# Modelled effects of substitutions in a nanobody against a BrnT family toxin

Target, a BrnT family toxin from Pseudomonadota: MELEYDPNKRDKTLTERGLDFARAVEVFAGHHFTLEDTREEYVESRYITVGTLDGRMIVMVWTPRGEARRIISMRKANDREQARYAHRLG

Starting nanobody, numbered sequentially along the chain, as is the target: QVQLVESGGGLVQAGGSLRLSCAASGITISTVTMAWYRQDPGKQRALVARIYPSGSTKYDDSVKGRFTISRDNAKNTVHLQMNSLKPEDTAVYYCNAIDNEYLEEYWGQGTQVTVSS

A model of the two together, with the target as the first chain:
């Protein structure tokens, strides 16, 4: 799986949250679930993936780019999300 | 429990019309994104029409001008009005709901639409 991302946003997210977009392949390789992001009427399709990285539940937003996936954002799941989604991640 | 129950499918001649209905329970359709998808044998489901909580709609190019998605909030039901049907519209049609607040997605059981020449 190939990844794309804005290098500046990747660096900011890594510094501020300790989450590296480059490690998204590990999230997709583990237990996860994905649904389309329809919070707005986006021009290009966006998807939300909930999975784990280093044992932490995380939420990623991404969009397809041919064979690659462009990572738009990555954050830790909050307490409510962890409680709600734990059973869906195995 | 959320349930989506489709109805209104069937056999129709080319040029005819069908109206699909999706009765929802356990969610309020005005607060979530509702959609119709179709599935051809051996293929993944493809978006046909979508209606957002705002009332905005989106259509696949192949159905623009022929199909209309709408919702009846009082009956908690979403409709797909299918006009000028063609044999290539033959598929199983599924009702879909996406609740992005709680990251939940729901599917109906599907309803067969068959358009004969």
């Amino acid at each position: 799986m190939e990844l794309e991302y804005d290098p500046n946003k990747r660096d900011k997210t890594l510094t501020e949250r300790g989450l590296d977009f480059a490690r998204a392949v590990e999230v997709f390789a583990g237990h996860h679930f994905t649904l389309e992001d329809t919070r707005e009427e986006y021009v290009e399709s966006r998807y939300i993936t909930v999975g784990t990285l280093d044992g932490r539940m995380i939420v990623m937003v991404w969009t397809p780019r041919g064979e690659a996936r462009r990572i738009i954002s990555m954050r830790k799941a909050n307490d409510r999300e962890q409680a709600r989604y734990a059973h869906r991640l195995g | 429990q959320v349930q989506l129950v489709e109805s209104g499918g069937g056999l129709v001649q080319a040029g005819g019309s069908l109206r699909l209905s999706c009765a929802a329970s356990g969610i309020t359709i005005s607060t979530v994104t509702m959609a119709w998808y179709r599935q051809d044998p051996g293929k993944q489901r493809a978006l046909v029409a979508r209606i957002y909580p705002s009332g905005s709609t989106k259509y696949d190019d192949s159905v623009k001008g022929r199909f209309t998605i709408s919702r009846d909030n009082a009956k908690n039901t979403v409709h797909l009005q299918m006009n000028s049907l063609k044999p290539e519209d033959t598929a199983v049609y599924y009702c879909n709901a996406i609740d992005n607040e709680y990251l939940e997605e729901y599917w109906g059981q599907g309803t067969q639409v068959t358009v004969s020449s």

All structures and effects described here were computed with a structural model; they are likely, but none has been verified by measurement.

## CDR3, positions 100 and 102

The first variant combined asparagine 100 to histidine with tyrosine 102 to aspartate. In the parent, meaning the best design so far and here the starting nanobody, Asn100 hydrogen-bonded to the backbone of target Glu36, Thr38 and Arg39 and to the Thr38 side chain. Tyr102 lay against target Arg84, and its backbone bonded to Tyr85. The variant was predicted to bind the target more loosely, so the parent was kept. His100 lost the bond to Arg39, while Asp102 formed a salt bridge with Arg84. Binder Glu104 gave up its own salt bridge with Arg84, so the new charge pair probably replaced an old one rather than adding to it.

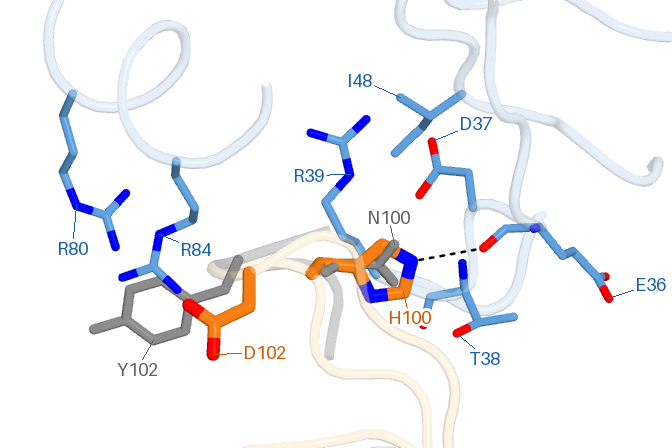
Close-up of asparagine 100 to histidine and tyrosine 102 to aspartate, with the old side chains gray, the new ones orange and target residues including Glu36, Thr38, Arg39 and Arg84 blue. Each close-up shows one of several predicted models, with close polar atoms joined by dashes; the discussion ignores those that don't recur across predictions.

## CDR2, positions 50 to 58

The next variant carried tyrosine 52 to glycine and lysine 58 to tyrosine. Tyr52 rested on target Thr38 and Glu41, and Lys58 made only slight contact with Glu41. Together the substitutions were expected to disfavor complex formation strongly, and the parent stood. The model gave no reliable placement for the variant. A likely factor is that glycine has no side chain with which to replace the tyrosine's contacts.

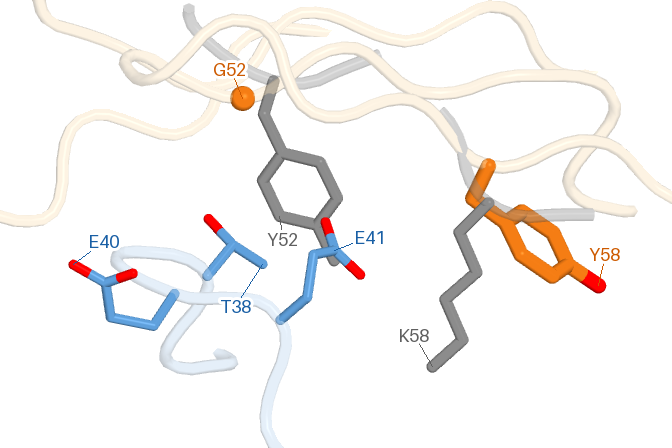
Close-up of tyrosine 52 to glycine and lysine 58 to tyrosine near target Thr38, Glu40 and Glu41.

Three substitutions followed in one variant: arginine 50 to glutamine, serine 56 to tyrosine and threonine 57 to phenylalanine. Arg50 formed a salt bridge with target Glu36, whereas Ser56 and Thr57 only grazed Glu41. With these changes, the interaction between binder and target was predicted to weaken greatly, and the parent was retained. No dependable pose emerged. Glutamine is neutral and could not have kept the salt bridge, which may account for part of the loss.

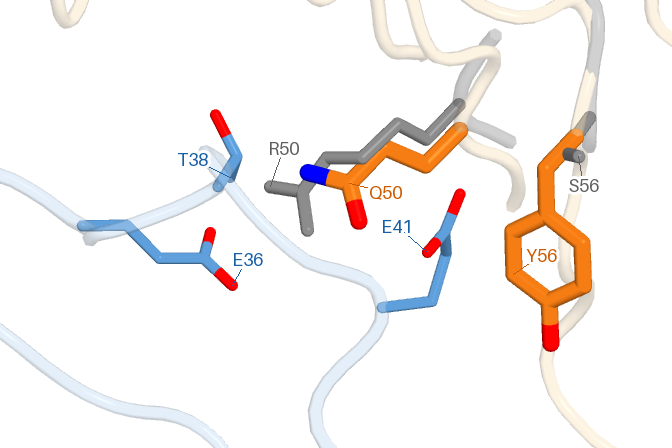
Close-up of arginine 50 to glutamine and serine 56 to tyrosine near target Glu36, Thr38 and Glu41.

## CDR3, positions 98 to 104

Another variant joined proline 53 to lysine, in CDR2, with asparagine 100 to histidine and leucine 103 to glutamate. Pro53 had no lasting contact with the target. Asn100 held the Glu36–Arg39 stretch as described above, and Leu103 sat against target Leu35, Ile48 and Tyr85, with backbone bonds to Tyr85 and Arg88. This variant was predicted to bind the target more tightly, and it became the new parent. His100 kept its hydrogen bonds to Glu36 and Thr38 and also touched Asp37. Glu103 stayed against Leu35 and Tyr85 and kept the backbone bond to Arg88; Lys53 still found no partner. An added negative charge near the target's arginines may have helped, but the three substitutions were not separated.

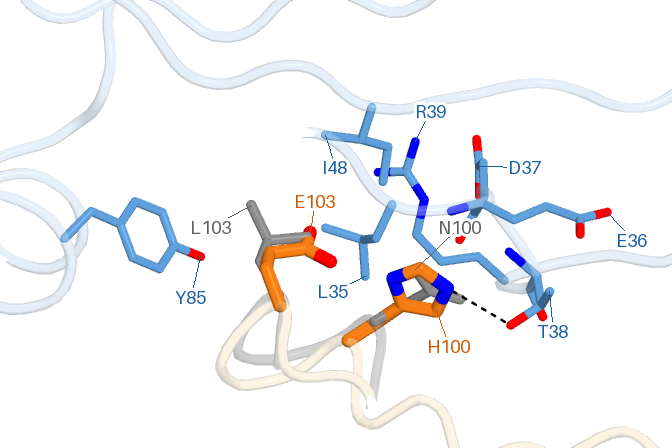
Close-up of asparagine 100 to histidine and leucine 103 to glutamate near target Leu35, Glu36, Thr38, Arg39, Ile48 and Tyr85.

From this parent, a variant took serine 56 to phenylalanine, isoleucine 98 to leucine and tyrosine 102 to serine. Ser56 and Ile98 touched the target only lightly, at Glu41 and at Leu35, Glu36 and Thr38 respectively. Tyr102 covered Arg84, with its backbone now bonded to Arg88. The set was computed to disfavor complex formation by a wide margin and was not carried forward. The model could not place it with confidence. Serine is much smaller than tyrosine and probably could not cover Arg84 as well.

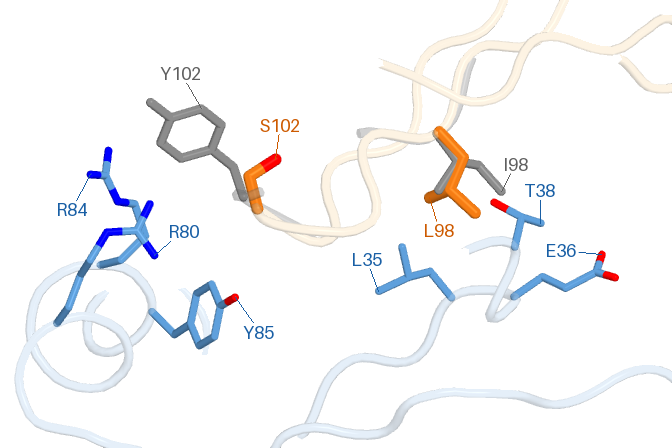
Close-up of tyrosine 102 to serine and isoleucine 98 to leucine, laid onto the parent's pose, near target Leu35, Thr38, Arg84 and Tyr85.

Tyrosine 102 to tryptophan was then paired with glutamate 104 to tyrosine. Tyr102 made the contacts just described, and Glu104 formed a salt bridge with target Arg88. With both substitutions in place, the interaction was predicted to weaken severely, and the parent remained. No trustworthy pose was obtained. The loss of the negative charge at position 104, and with it the pairing to Arg88, is a plausible contributor.

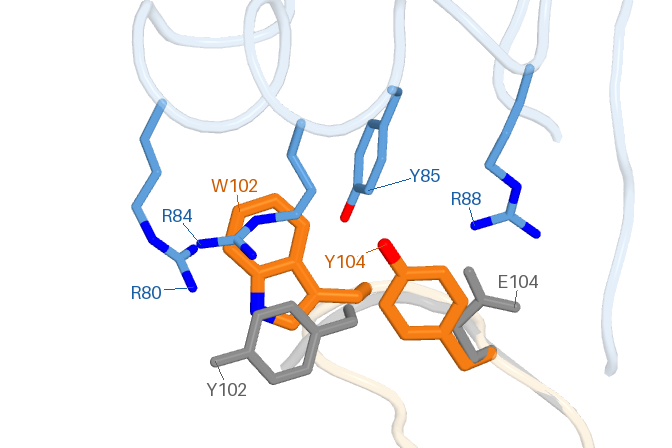
Close-up of tyrosine 102 to tryptophan and glutamate 104 to tyrosine, laid onto the parent's pose, near target Arg80, Arg84, Tyr85 and Arg88.

## Arg50 and its surroundings

One variant changed arginine 50 to lysine and serine 56 to asparagine. Arg50 paired with Glu36 and also lay against Thr38; Ser56 had only its slight contact with Glu41. The variant was predicted to bind the target far more loosely, leaving the parent unchanged. Its pose was not reliable. Lysine keeps the positive charge, so charge alone was apparently not enough; arginine's larger charged group may suit this spot better.

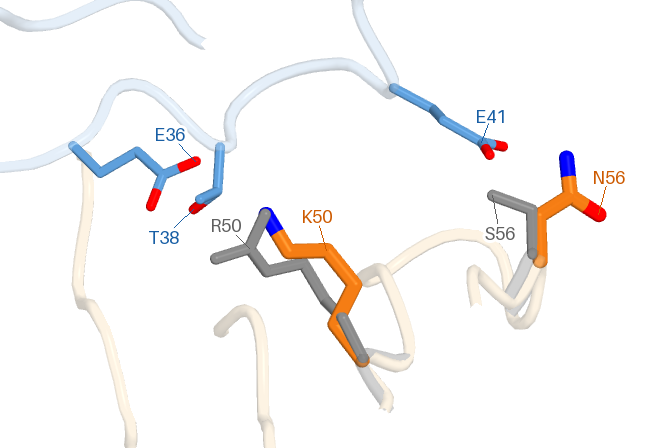
Close-up of arginine 50 to lysine and serine 56 to asparagine, laid onto the parent's pose, near target Glu36, Thr38 and Glu41.

Arginine 50 to tyrosine was tried alongside tyrosine 102 to valine. The residues replaced were the partner of Glu36 and Thr38 and the residue covering Arg84. This pair was expected to disfavor complex formation, and the parent was kept. Tyr50 did hydrogen-bond to Glu36, and Val102 still touched Arg84, but Thr33 lost its bond to the Thr38 side chain and Tyr52 its contact with Thr38. A neutral tyrosine probably made a poorer partner for Glu36 than arginine had.

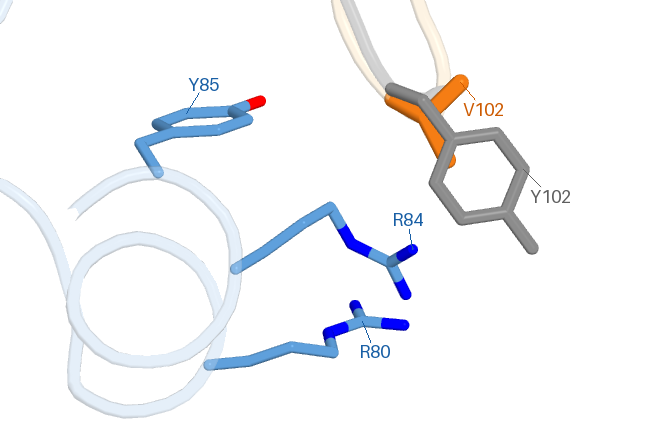
Close-up of tyrosine 102 to valine near target Arg80, Arg84 and Tyr85.

## CDR3, positions 100 to 104

A further variant returned histidine 100 to asparagine and changed tyrosine 102 to phenylalanine. His100 bonded to Glu36 and Thr38 and touched Asp37 and Arg39, while Tyr102 covered Arg84. With these substitutions, the interaction was predicted to weaken greatly, and the parent stood. The model settled on no firm pose. The contacts do not explain so large a drop, since asparagine had served at position 100 in the starting design and phenylalanine keeps an aromatic ring.

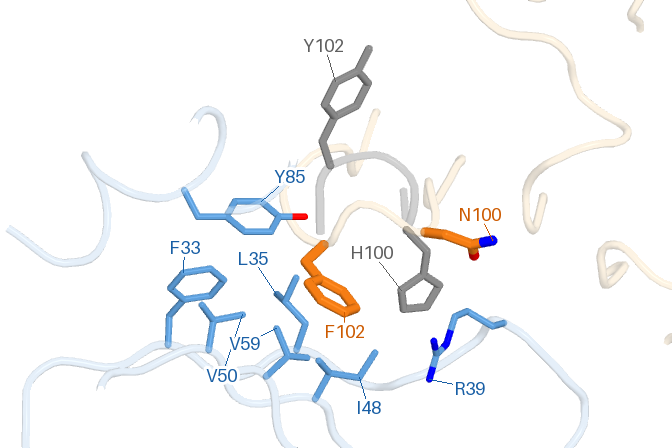
Close-up of histidine 100 to asparagine and tyrosine 102 to phenylalanine near target Leu35, Arg39, Ile48 and Tyr85.

Serine 56 to leucine, glutamate 103 to alanine and glutamate 104 to leucine came together next. Ser56 grazed Glu41, Glu103 lay on Leu35 and Tyr85, and Glu104 paired with Arg88. The variant was predicted to bind the target more loosely and was set aside. Ala103 kept its neighbors and added Phe33, and binder Glu101 gained a salt bridge with Arg84. Leu104, however, had only faint contact with Leu35 and Arg88, and the lost charge pairing there is a likely cost.

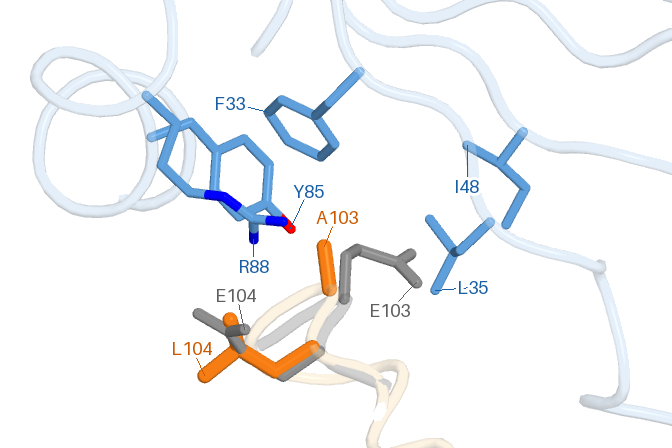
Close-up of glutamate 103 to alanine and glutamate 104 to leucine near target Phe33, Leu35, Ile48, Tyr85 and Arg88.

Glutamate 101 to lysine was combined with tyrosine 102 to isoleucine. Glu101 formed a salt bridge with target Arg80; Tyr102 covered Arg84 and bonded through its backbone to Arg88. The pair was predicted to favor complex formation, and this variant became the parent. Lys101 made only passing contact with Tyr85, and Ile102 still covered Arg84 but without the backbone bond. The listed contacts shrank rather than grew, so they do not explain the gain, nor do they show which substitution mattered.

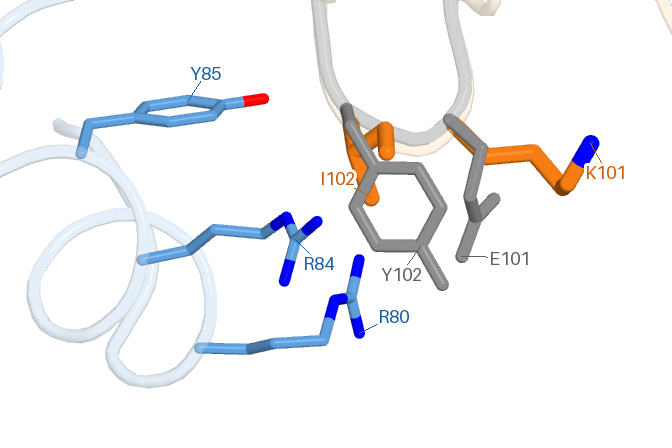
Close-up of tyrosine 102 to isoleucine and glutamate 101 to lysine near target Arg80, Arg84 and Tyr85.

## CDR2 and CDR3 in combination

On the new parent, arginine 50 to phenylalanine, isoleucine 98 to valine and isoleucine 102 to phenylalanine were introduced together. Arg50 held Glu36 and Thr38, Ile98 had light contacts, and Ile102 covered Arg84. The interaction was predicted to weaken drastically, and the parent was retained. No confident placement resulted. Phenylalanine carries no charge to answer Glu36, which probably contributed.

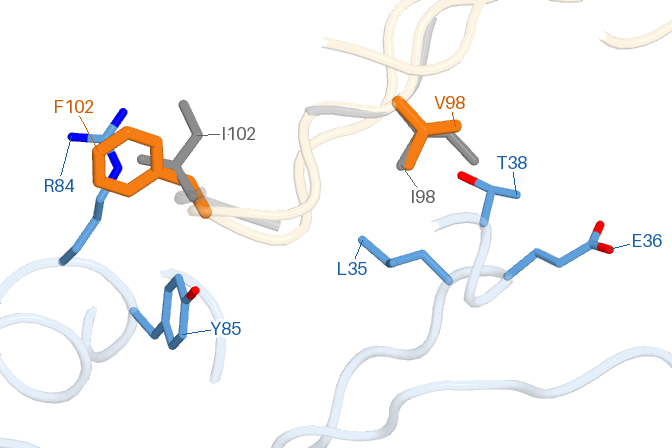
Close-up of isoleucine 102 to phenylalanine and isoleucine 98 to valine, laid onto the parent's pose, near target Leu35, Glu36, Thr38, Arg84 and Tyr85.

Tyrosine 52 to arginine, isoleucine 102 to threonine and glutamate 103 to proline formed another variant. Tyr52 touched Thr38, Glu40 and Glu41; Ile102 covered Arg84; Glu103 lay on Ile48 and Tyr85, with a backbone bond to Arg88. The variant was predicted to bind much more loosely, and the parent stayed. The pose was again unreliable. Loss of the aromatic ring at position 52 may have contributed, though the three changes cannot be told apart.

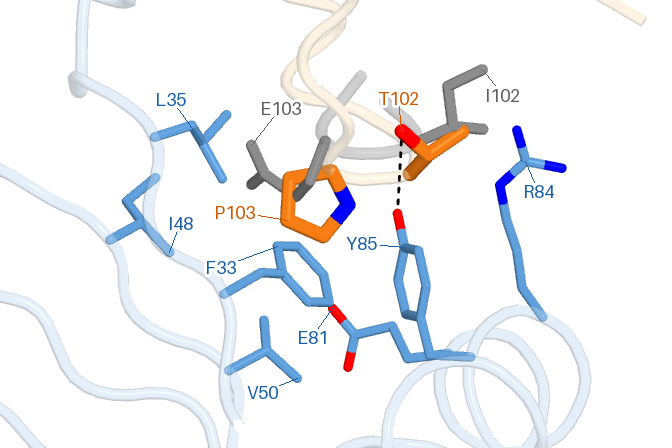
Close-up of glutamate 103 to proline and isoleucine 102 to threonine near target Leu35, Ile48, Arg84 and Tyr85.

Isoleucine 102 to phenylalanine was also tested with glutamate 103 to leucine, replacing the same contacts with Arg84, Ile48 and Tyr85. The combination was expected to disfavor complex formation, and the parent was kept. Phe102 covered Arg84 and gained a backbone bond to Tyr85, Leu103 added Leu35, and Glu104 also paired with Arg84. His100 lost its bond to the Thr38 side chain, a possible cost, but the contacts as a whole do not account for the result.

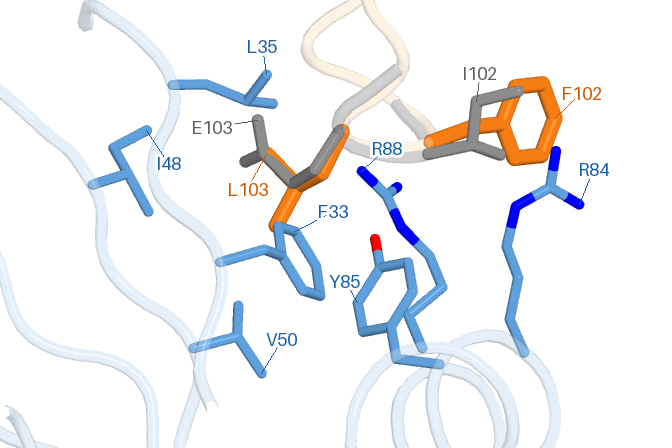
Close-up of glutamate 103 to leucine and isoleucine 102 to phenylalanine near target Leu35, Ile48, Arg84, Tyr85 and Arg88.

The next variant held arginine 50 to asparagine and threonine 57 to tyrosine. Arg50 was again the partner of Glu36 and Thr38, and Thr57 only brushed Glu41. With both in place, the interaction was predicted to weaken greatly, and the parent remained. No dependable pose was found. Asparagine is shorter than arginine and uncharged, so it could not have kept the salt bridge.

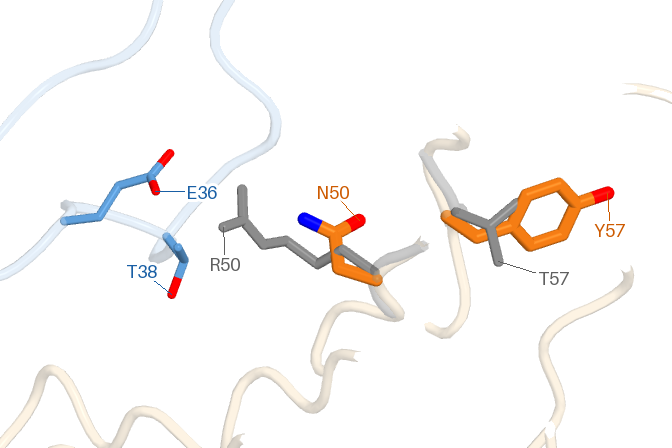
Close-up of arginine 50 to asparagine and threonine 57 to tyrosine, laid onto the parent's pose, near target Glu36 and Thr38.

Arginine 50 to asparagine returned in a variant with threonine 33 to asparagine, in CDR1, and histidine 100 to threonine. Thr33 bonded to the backbone and side chain of Thr38, next to the contacts of Arg50 and His100. This variant was predicted to bind the target far more loosely and was dropped. The model could not place it firmly. All three replaced residues met Thr38, and losing the positive charge opposite Glu36 was probably costly once more.

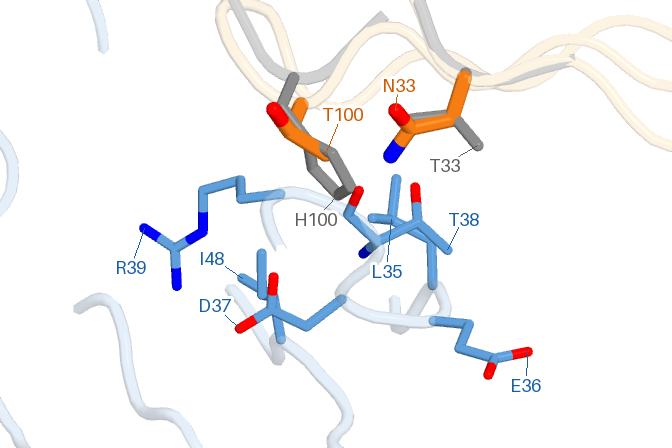
Close-up of histidine 100 to threonine and threonine 33 to asparagine, laid onto the parent's pose, near target Glu36, Asp37, Thr38 and Arg39.

Lysine 58 to alanine was paired with glutamate 103 to tyrosine. Lys58 had slight contact with Glu41, and Glu103 lay on Ile48 and Tyr85. The pair was computed to disfavor complex formation strongly, and the parent was not replaced. Tyr103 reached Phe33, Leu35, Ile48, Val50, Glu81 and Tyr85 and hydrogen-bonded to Glu81, yet Thr33 and His100 both lost their bonds to the Thr38 side chain. The bulkier residue may have gained its contacts at the expense of those around Thr38.

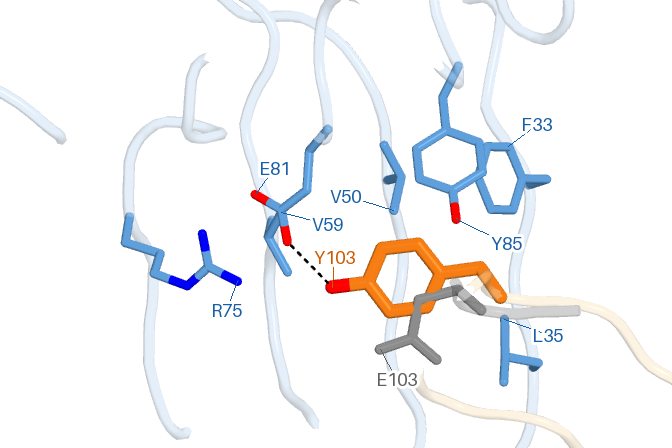
Close-up of glutamate 103 to tyrosine near target Phe33, Leu35, Val50, Glu81 and Tyr85.

## The best design

The best design overall was the parent carrying lysine 53, histidine 100, lysine 101, isoleucine 102 and glutamate 103. It was predicted to bind far better than the starting nanobody, with a confidently modelled interface.

Best design: QVQLVESGGGLVQAGGSLRLSCAASGITISTVTMAWYRQDPGKQRALVARIYKSGSTKYDDSVKGRFTISRDNAKNTVHLQMNSLKPEDTAVYYCNAIDHKIEEEYWGQGTQVTVSS

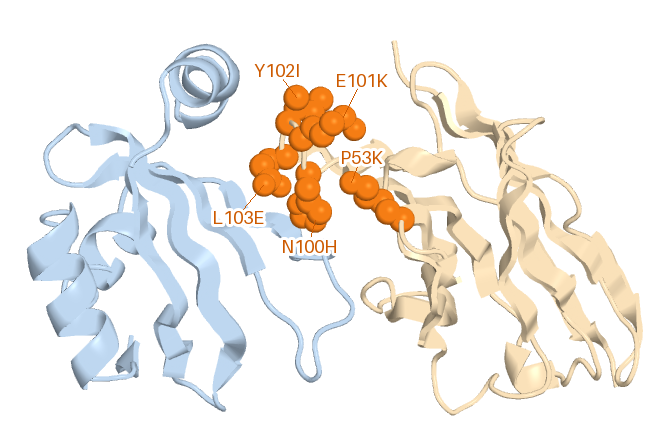
The whole final complex, with the target pale blue, the binder pale orange and the side chains that differ from the start shown as orange spheres.

## What this target wants from a binder

The predictions favored a positively charged arginine at binder position 50, facing target Glu36. Glutamine, lysine, tyrosine, phenylalanine and asparagine all accompanied losses, though always with other substitutions. Tyrosine at position 52 and threonine at 33 were best left alone; their contacts centered on Thr38, and the few replacements tried came in losing combinations.

At position 100, a polar side chain able to hydrogen-bond along Glu36 to Thr38 was favored. Histidine was present in the best design, but its own contribution was never isolated. Position 102 needed to cover Arg84, and isoleucine appeared in the best design, while smaller polar residues and aromatic replacements for the original tyrosine did not help in the combinations tried.

Glutamate at 103 and 104 suited a surface rich in arginines. At 104 it paired with Arg88, and both uncharged replacements came with losses. At 103, alanine, proline, leucine and tyrosine all fared worse in combination, even where contacts increased. The predictions therefore advise against trading these charges for greasy or bulky groups, and against counting contacts as proof of improvement.